Scientist: The target is a HeH/LEM domain-containing protein from Pseudomonas: MELTYSAQTTDFDPDKRYRNPQYFDKPESGVTKVTVVGDWPVVVEAYKAVQIEVDLVEPGGAAETDPAKMGVADLRDWLTAQGIEFDPKASKAEIVKLIPAS

The starting nanobody, numbered sequentially along its chain, is: EVQLVESGGGLVQPGGSLTLSCAASGFTFSTNWMAWYRQAPGKKRELVAGIDEYGSTSYMDSVKGRFTISRDNAKNSVYLQMNSLRAEDTAVYYCATVLIVRGDIHFVWGQGTLVTVSS

Co-folded model of the target and the binder:
């Protein structure tokens, strides 16, 4: 069973099983992979401690005409040009959430 | 009982237009995100458009500029205006929402309405 922990209220994928991370208590049994949307370190650390695969995803993506369509190297250059700091080890999914919302 | 009932599907020529409607009951419509999904034969059900309680909309890339989602809270209804229709838009269209029960998220689906775009 694969779970998605997200506080989102829109844009649901019907093929995913969602849990609200605000109500998180402990890892569920029978879980093989967890996707965590947004910054929920308690969920991430709990599932990593039981050796479950954890995938980190930013809440919401940027629109077309934007840096979200760049390759990861170009996106890093774009963020640097905006004066936005980011973890050089972060995945594209993690650094995409640093793109300004407007 | 929570219900979503779609209507407005049919056969249309490429470049044509259709308006889909969805009548909702059994929940507080005005505070819920509403959405249209579609499923073509042999493909996954995909999110086409969504509209939140504040009227903010989102669209899949391939329908931007052609489709418009809207809601009428007084009529508990959500609409999908589909313009410039293409053969690739052929699918069963589903009205949907989600309900939150004790932190869990549950989909509610309509029965679906078939849209066929064919010359």
């Amino acid at each position: 069973m694969e779970l998605t922990y997200s506080a989102q209220t829109t844009d649901f994928d019907p093929d995913k099983r969602y849990r609200n991370p605000q109500y998180f208590d402990k890892p569920e049994s029978g879980v093989t992979k967890v996707t965590v949307v947004g910054d929920w370190p308690v969920v991430v650390e709990a599932y990593k401690a039981v050796q479950i695969e954890v995938d980190l995803v930013e809440p919401g993506g940027a629109a077309e005409t934007d840096p979200a369509k760049m390759g990861v190297a170009d996106l890093r250059d774009w963020l640097t040009a905006q004066g936005i700091e980011f973890d050089p080890k972060a995945s594209k999914a993690e650094i995409v959430k640093l793109i300004p919302a407007s | 009982e929570v219900q979503l009932v779609e209507s407005g599907g049919g056969l249309v020529q490429p470049g044509g237009s259709l308006t889909l409607s969805c009548a909702a009951s059994g929940f507080t419509f005005s505070t819920n995100w509403m959405a249209w999904y579609r499923q073509a034969p042999g493909k996954k059900r995909e999110l086409v458009a969504g509209i939140d309680e504040y009227g903010s909309t989102s669209y899949m890339d391939s329908v931007k500029g052609r489709f418009t989602i809207s809601r009428d809270n007084a009529k508990n209804s959500v609409y999908l205006q589909m313009n410039s229709l293409r053969a690739e838009d052929t699918a069963v269209y589903y009205c949907a929402t989600v309900l939150i029960v004790r932190g869990d998220i549950h989909f509610v689906w309509g029965q679906g309405t078939l849209v066929t775009v064919s010359s």

Colleague: Every gain, loss or lack of change described here, like every structure, is computed rather than measured.

Scientist: The first trial is Trp33Tyr, in the binder's CDR1. What does the smaller ring do?

Colleague: The starting design has no reliable pose, so Trp33 has no contacts to assign. With tyrosine, predicted affinity decreases. The variant cannot be placed reliably either, which leaves the cause open. The starting design remains the parent sequence, on which the next substitution is made.

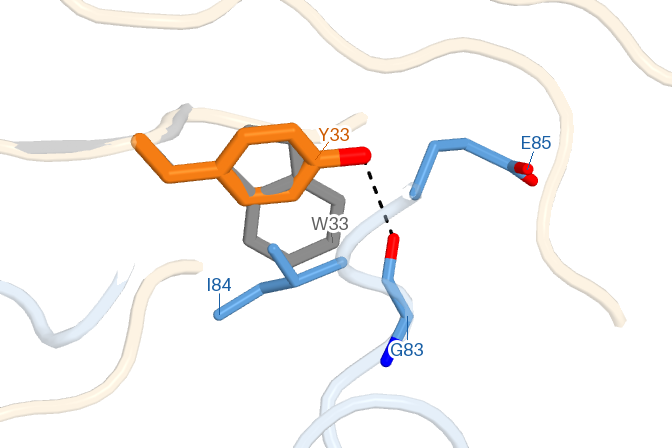
Trp33Tyr overlaid in the variant's pose, with the old side chain gray, the new one orange, and target Gly83, Ile84 and Glu85 blue. Throughout, dashed lines are the polar contacts of just the one model drawn; only those that persist from model to model count as bonds in the text.

Scientist: What about Ser58Arg, which puts a long, positive side chain in CDR2?

Colleague: The serine's partners are likewise unknown. Predicted affinity stays about the same, and the pose is still too uncertain to interpret. Ser58 is kept.

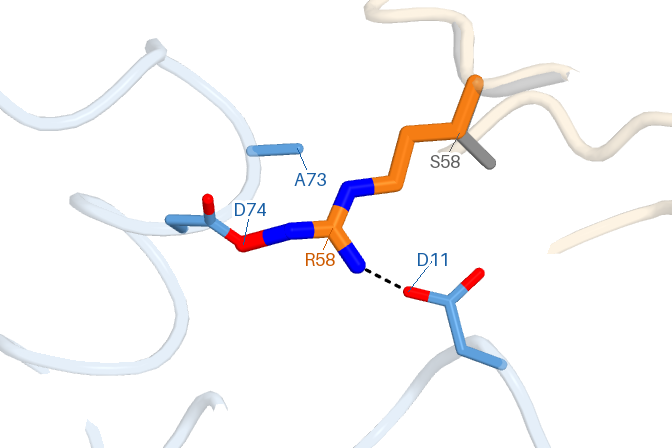
Ser58Arg overlaid in the variant's pose, with target Asp11, Ala73 and Asp74.

Scientist: Asp104Glu, in CDR3, keeps the charge and adds one methylene. Does that matter?

Colleague: Again there are no dependable contacts for the old residue. Predicted affinity increases, and Glu104 enters the parent sequence. The complex now has a credible pose, with the glutamate lying against target Arg19, although close to the like charge of target Glu28. The longer side chain probably offers the arginine more surface to rest on.

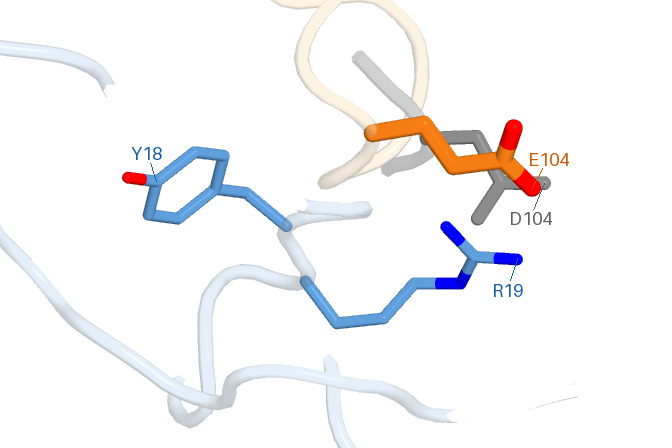
Asp104Glu, with target Tyr18 and Arg19.

Scientist: Back in CDR1, what does Trp33Arg replace in this new parent sequence?

Colleague: It replaces an indole ring that rests on target Thr10, Asp11 and Phe12. Predicted affinity decreases sharply, and the pose becomes uncertain. Arginine might seem a good partner for that aspartate, but a flexible, charged chain apparently cannot stand in for a broad ring. Trp33 stays.

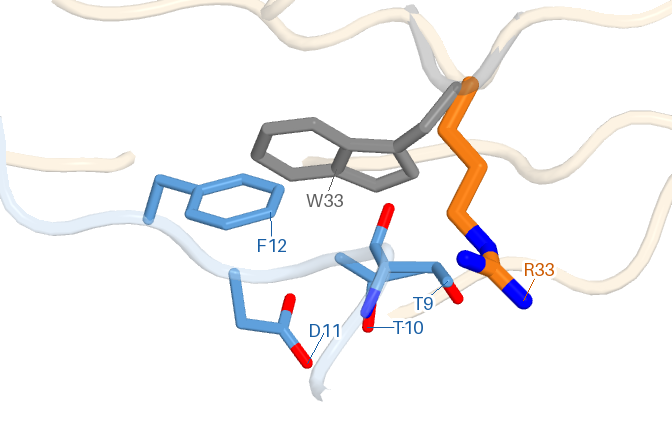
Trp33Arg laid onto the parent's pose, with target Thr9, Thr10, Asp11 and Phe12.

Scientist: And Asp52Tyr, in CDR2?

Colleague: Asp52 only grazes target Thr10. The substitution brings a large decrease in predicted affinity and leaves no trustworthy pose. There may be too little room for a ring, or the negative charge may matter more than that light contact suggests. The aspartate is retained.

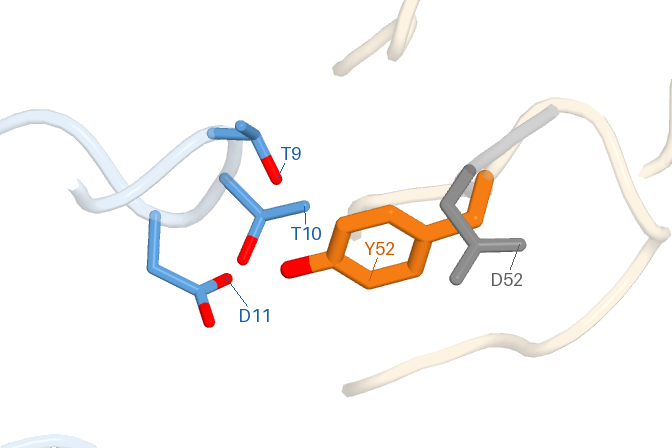
Asp52Tyr laid onto the parent's pose, with target Thr9, Thr10 and Asp11.

Scientist: Val98Ile adds a single carbon in CDR3. How does it fare?

Colleague: Val98 sits against target Phe12. Predicted affinity decreases with isoleucine, and the binder can no longer be placed with confidence. Valine, which is kept, may already fill the space beside that ring.

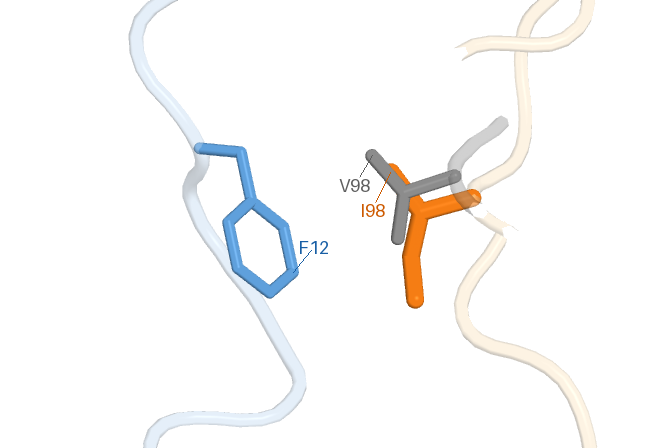
Val98Ile, with target Phe12.

Scientist: What happens with Ile105Tyr, further along CDR3?

Colleague: Ile105 contacts two target aromatics, Phe12 and Tyr18. Predicted affinity is essentially unchanged. The tyrosine keeps both, reaches target Arg19 and Asn20, and hydrogen bonds to the backbone of target Ser6 and Gln8. However, the pose shifts, and binder Ser58 loses its hydrogen bond to target Asp11. The gains and losses plausibly cancel, and Ile105 stays.

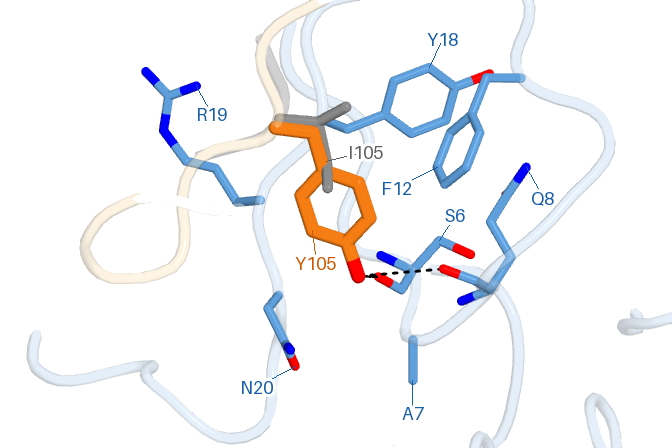
Ile105Tyr overlaid in the variant's pose, with target Ser6, Gln8, Phe12, Tyr18, Arg19 and Asn20.

Scientist: Gly103Tyr puts a ring where CDR3 has no side chain. What follows?

Colleague: Gly103 makes a backbone-to-backbone hydrogen bond with target Asn20. There is little change in predicted affinity. The tyrosine preserves that bond and meets target Arg19 and Tyr23, while the binder shifts and its Glu104 is no longer near target Glu28. These changes look helpful, so the contacts do not explain the lack of gain. The parent sequence keeps glycine.

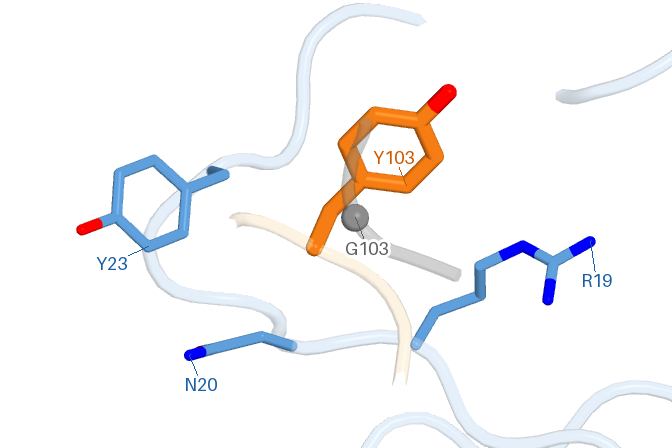
Gly103Tyr, with target Arg19, Asn20 and Tyr23.

Scientist: Ile100Leu, also in CDR3, exchanges one isomer for another. What is the effect?

Colleague: Ile100 has no consistent contact with the target. With leucine, predicted affinity increases greatly, and the substitution is carried forward. Leu100 lies against target Tyr23. Since size and hydrophobicity hardly differ, shape is the likely reason: branching one carbon further from the backbone may bring the methyl groups to the ring.

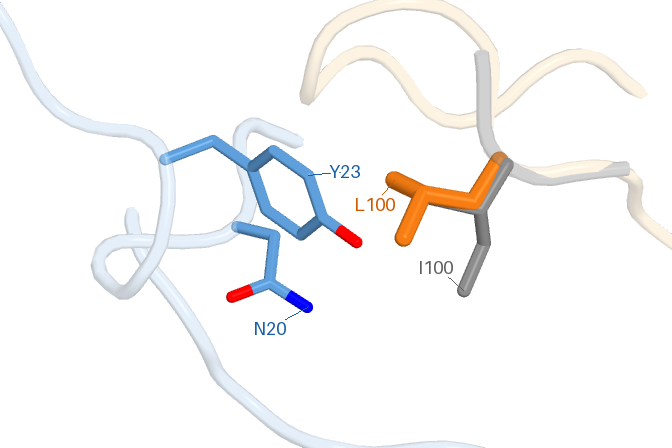
Ile100Leu overlaid in the variant's pose, with target Asn20 and Tyr23.

Scientist: How does Val98Ile behave with Leu100 in place?

Colleague: The valine still rests on target Phe12, and this time predicted affinity decreases steeply. Isoleucine touches the same ring, so no missing partner accounts for the drop. A snug site with no room for another carbon would fit both trials of this substitution. Val98 remains.

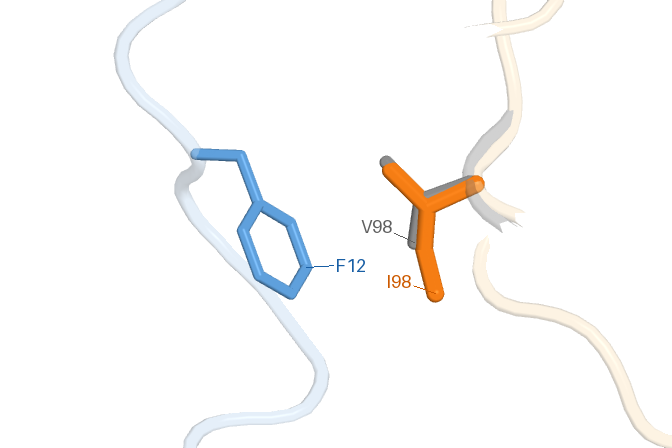
Val98Ile in the Leu100 background, overlaid in the variant's pose, with target Phe12.

Scientist: What about enlarging a CDR3 aromatic with Phe107Trp?

Colleague: Phe107 lies across target Phe12, Asp13 and Pro14. A large decrease in predicted affinity follows, so phenylalanine stays. Tryptophan holds on to Phe12 and Pro14 but not Asp13. Elsewhere, binder Leu100 leaves target Tyr23, and binder Ile105 loses its backbone hydrogen bond with target Tyr18. The larger ring seems to unseat other parts of the loop.

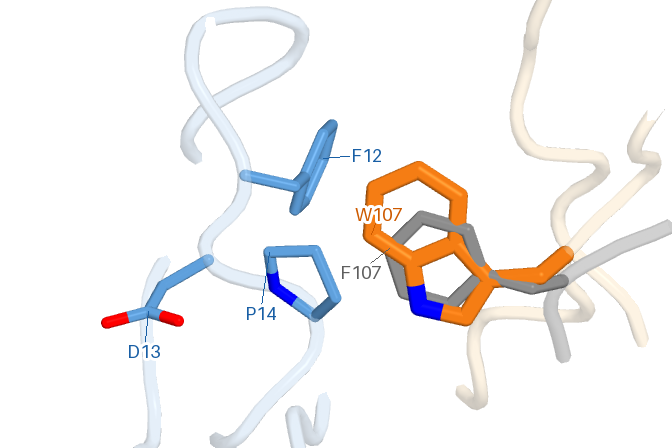
Phe107Trp, with target Phe12, Asp13 and Pro14.

Scientist: Trp33Tyr comes up again, now on the current parent sequence. How does it compare?

Colleague: Here the tryptophan covers target Thr10, Asp11 and Phe12. Predicted affinity decreases markedly, with no dependable pose for the variant. An aromatic ring alone appears insufficient, and the full breadth of the indole may be needed to span this stretch of target loop. Trp33 is kept.

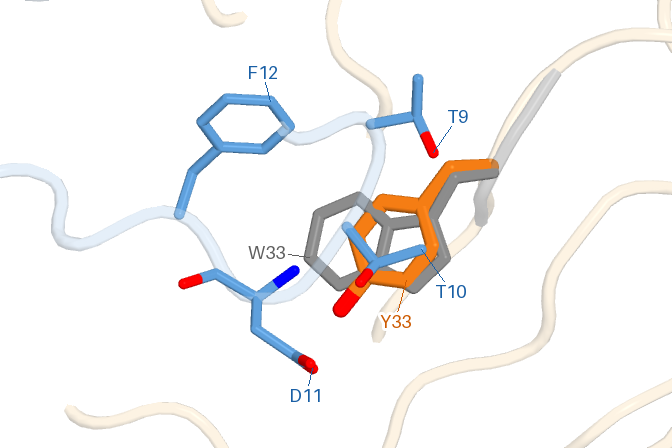
Trp33Tyr laid onto the parent's pose, with target Thr9, Thr10, Asp11 and Phe12.

Scientist: And Gly103Ala, which adds just a methyl group?

Colleague: The glycine's contact is still its backbone bond with target Asn20. Predicted affinity decreases, and glycine stays. Alanine keeps the bond and touches target Tyr23, but binder Leu100 loses that ring. The backbone bond between binder Ile105 and target Tyr18 also goes, and these losses seem to outweigh binder Glu104 moving clear of target Glu28. Tyrosine is tolerated here in the Ile100 background, so the cost may come from competing with Leu100 rather than from a strict need for glycine.

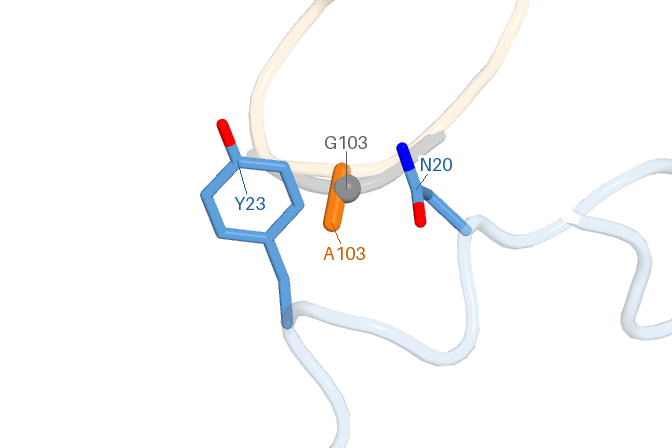
Gly103Ala, with target Asn20 and Tyr23.

Scientist: In CDR2, what does Asp52His do?

Colleague: The aspartate, as before, just brushes target Thr10. Predicted affinity decreases strongly, even though histidine makes fuller contact with that threonine. The contacts give no explanation. Both histidine and tyrosine add a ring and remove a negative charge, and either feature could be responsible. Asp52 is retained.

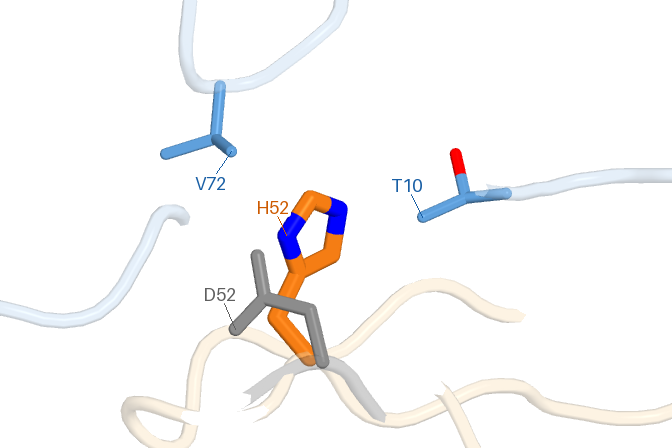
Asp52His overlaid in the variant's pose, with target Thr10 and Val72.

Scientist: Glu104Ile swaps a charged CDR3 residue for a hydrophobic one. What is the glutamate doing at this point?

Colleague: It lies along target Arg19 and forms a salt bridge with it, while sitting near the negative target Glu28. The substitution gives a large increase in predicted affinity, and Ile104 joins the parent sequence. Isoleucine keeps the packing against the arginine, with neither the salt bridge nor the like-charge pairing. An exposed salt bridge often yields little once the cost of shedding water is paid. The order of aspartate, glutamate and isoleucine suggests that nonpolar contact counts for more here, perhaps helped by relief of repulsion.

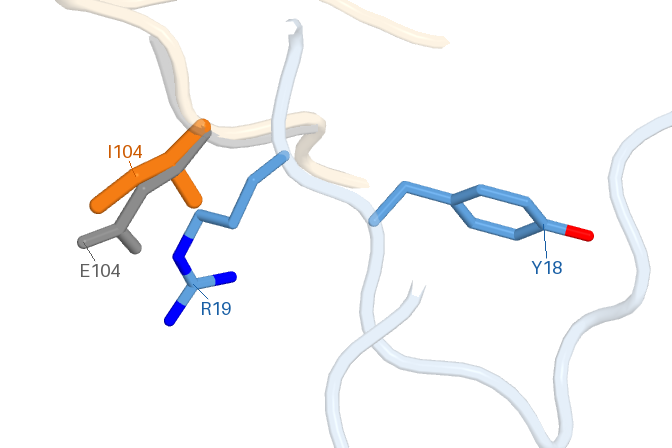
Glu104Ile overlaid in the variant's pose, with target Tyr18 and Arg19.

Scientist: What comes of Leu100Trp, a larger hydrophobic residue in the same loop?

Colleague: Leu100 now touches both Asn20 and Tyr23 of the target. Predicted affinity decreases substantially. Tryptophan contacts target Phe12, Arg19 and Asn20 but misses Tyr23, and the backbone bond from binder Ile105 to target Tyr18 is lost. Leucine, which stays, is the only residue tried here that settles against Tyr23, so fit probably matters more than bulk.

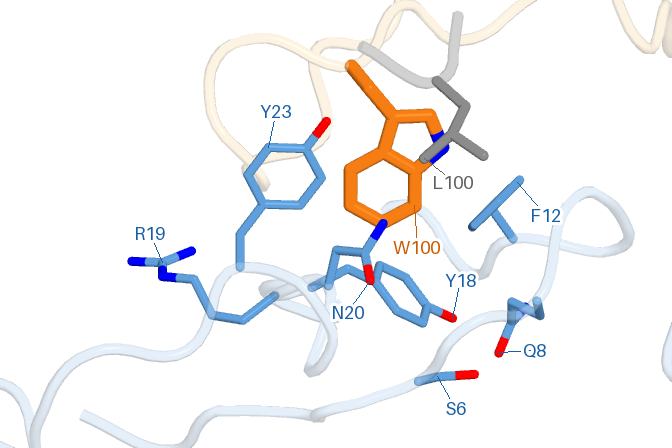
Leu100Trp, with target residues including Phe12, Tyr18, Arg19, Asn20 and Tyr23.

Scientist: And Phe107Pro, near the end of CDR3?

Colleague: The phenylalanine still spans target Phe12, Asp13 and Pro14. With proline, predicted affinity decreases sharply and no reliable pose emerges. Proline removes the aromatic surface and restricts the backbone, and either could disturb the loop. Phe107 is kept.

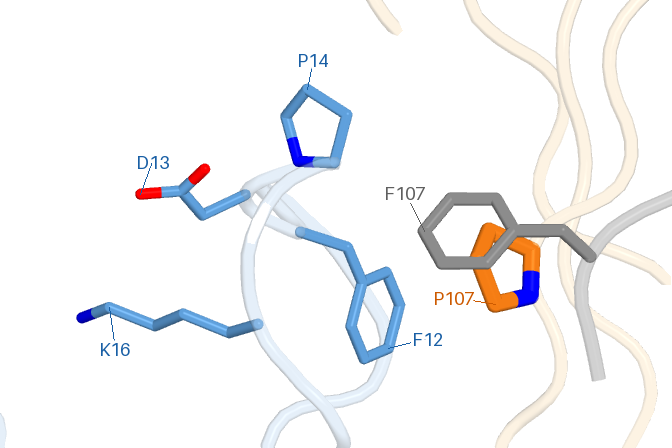
Phe107Pro, with target Phe12, Asp13, Pro14 and Lys16.

Scientist: Which design ranks highest overall?

Colleague: It is the starting nanobody with Ile100Leu/Asp104Ile, position 104 having passed through glutamate. Its predicted affinity is far above that of the start, and its interface is modelled with confidence. Its sequence is: EVQLVESGGGLVQPGGSLTLSCAASGFTFSTNWMAWYRQAPGKKRELVAGIDEYGSTSYMDSVKGRFTISRDNAKNSVYLQMNSLRAEDTAVYYCATVLLVRGIIHFVWGQGTLVTVSS

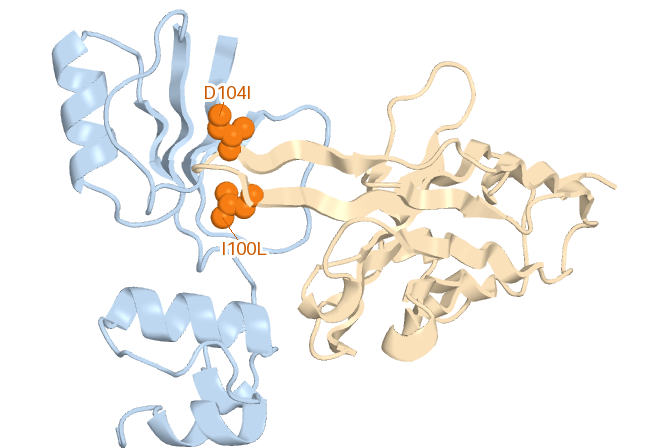
The whole final complex, with the target pale blue, the binder pale orange, and the side chains that differ from the start as orange spheres.

Scientist: So what does this target want from a binder?

Colleague: The predictions favor closely fitted nonpolar side chains on two patches. The first is the target loop from Thr10 to Pro14, where binder Trp33, Val98, Ile105 and Phe107 gather around target Phe12. Among the residues tried, it prefers a broad indole at 33, a compact valine at 98 and a phenyl ring at 107, while 105 accepts isoleucine or tyrosine.

The second runs from target Tyr18 to Tyr23. Binder Gly103 and Ile105 make backbone hydrogen bonds with target Asn20 and Tyr18, respectively. Here the predictions favor leucine at 100 against target Tyr23, and isoleucine over an acid at 104 against target Arg19.

Around these patches, the binder's framework contributes Tyr37 and Trp109 on target Pro14, Leu47 on target Asp11, and a salt bridge from Lys44 to target Asp15. In CDR2, Tyr54 meets target Arg76 and the backbone of Pro88, and Ser58 hydrogen bonds to target Asp11. The trials do not establish how much these contacts are worth.

The predictions argue against extra bulk at binder positions 98, 100 and 107, proline at 107, a ring in place of Asp52, and alanine at 103 alongside Leu100. They favor preserving the backbone pairing and the existing fit over simply adding contacts.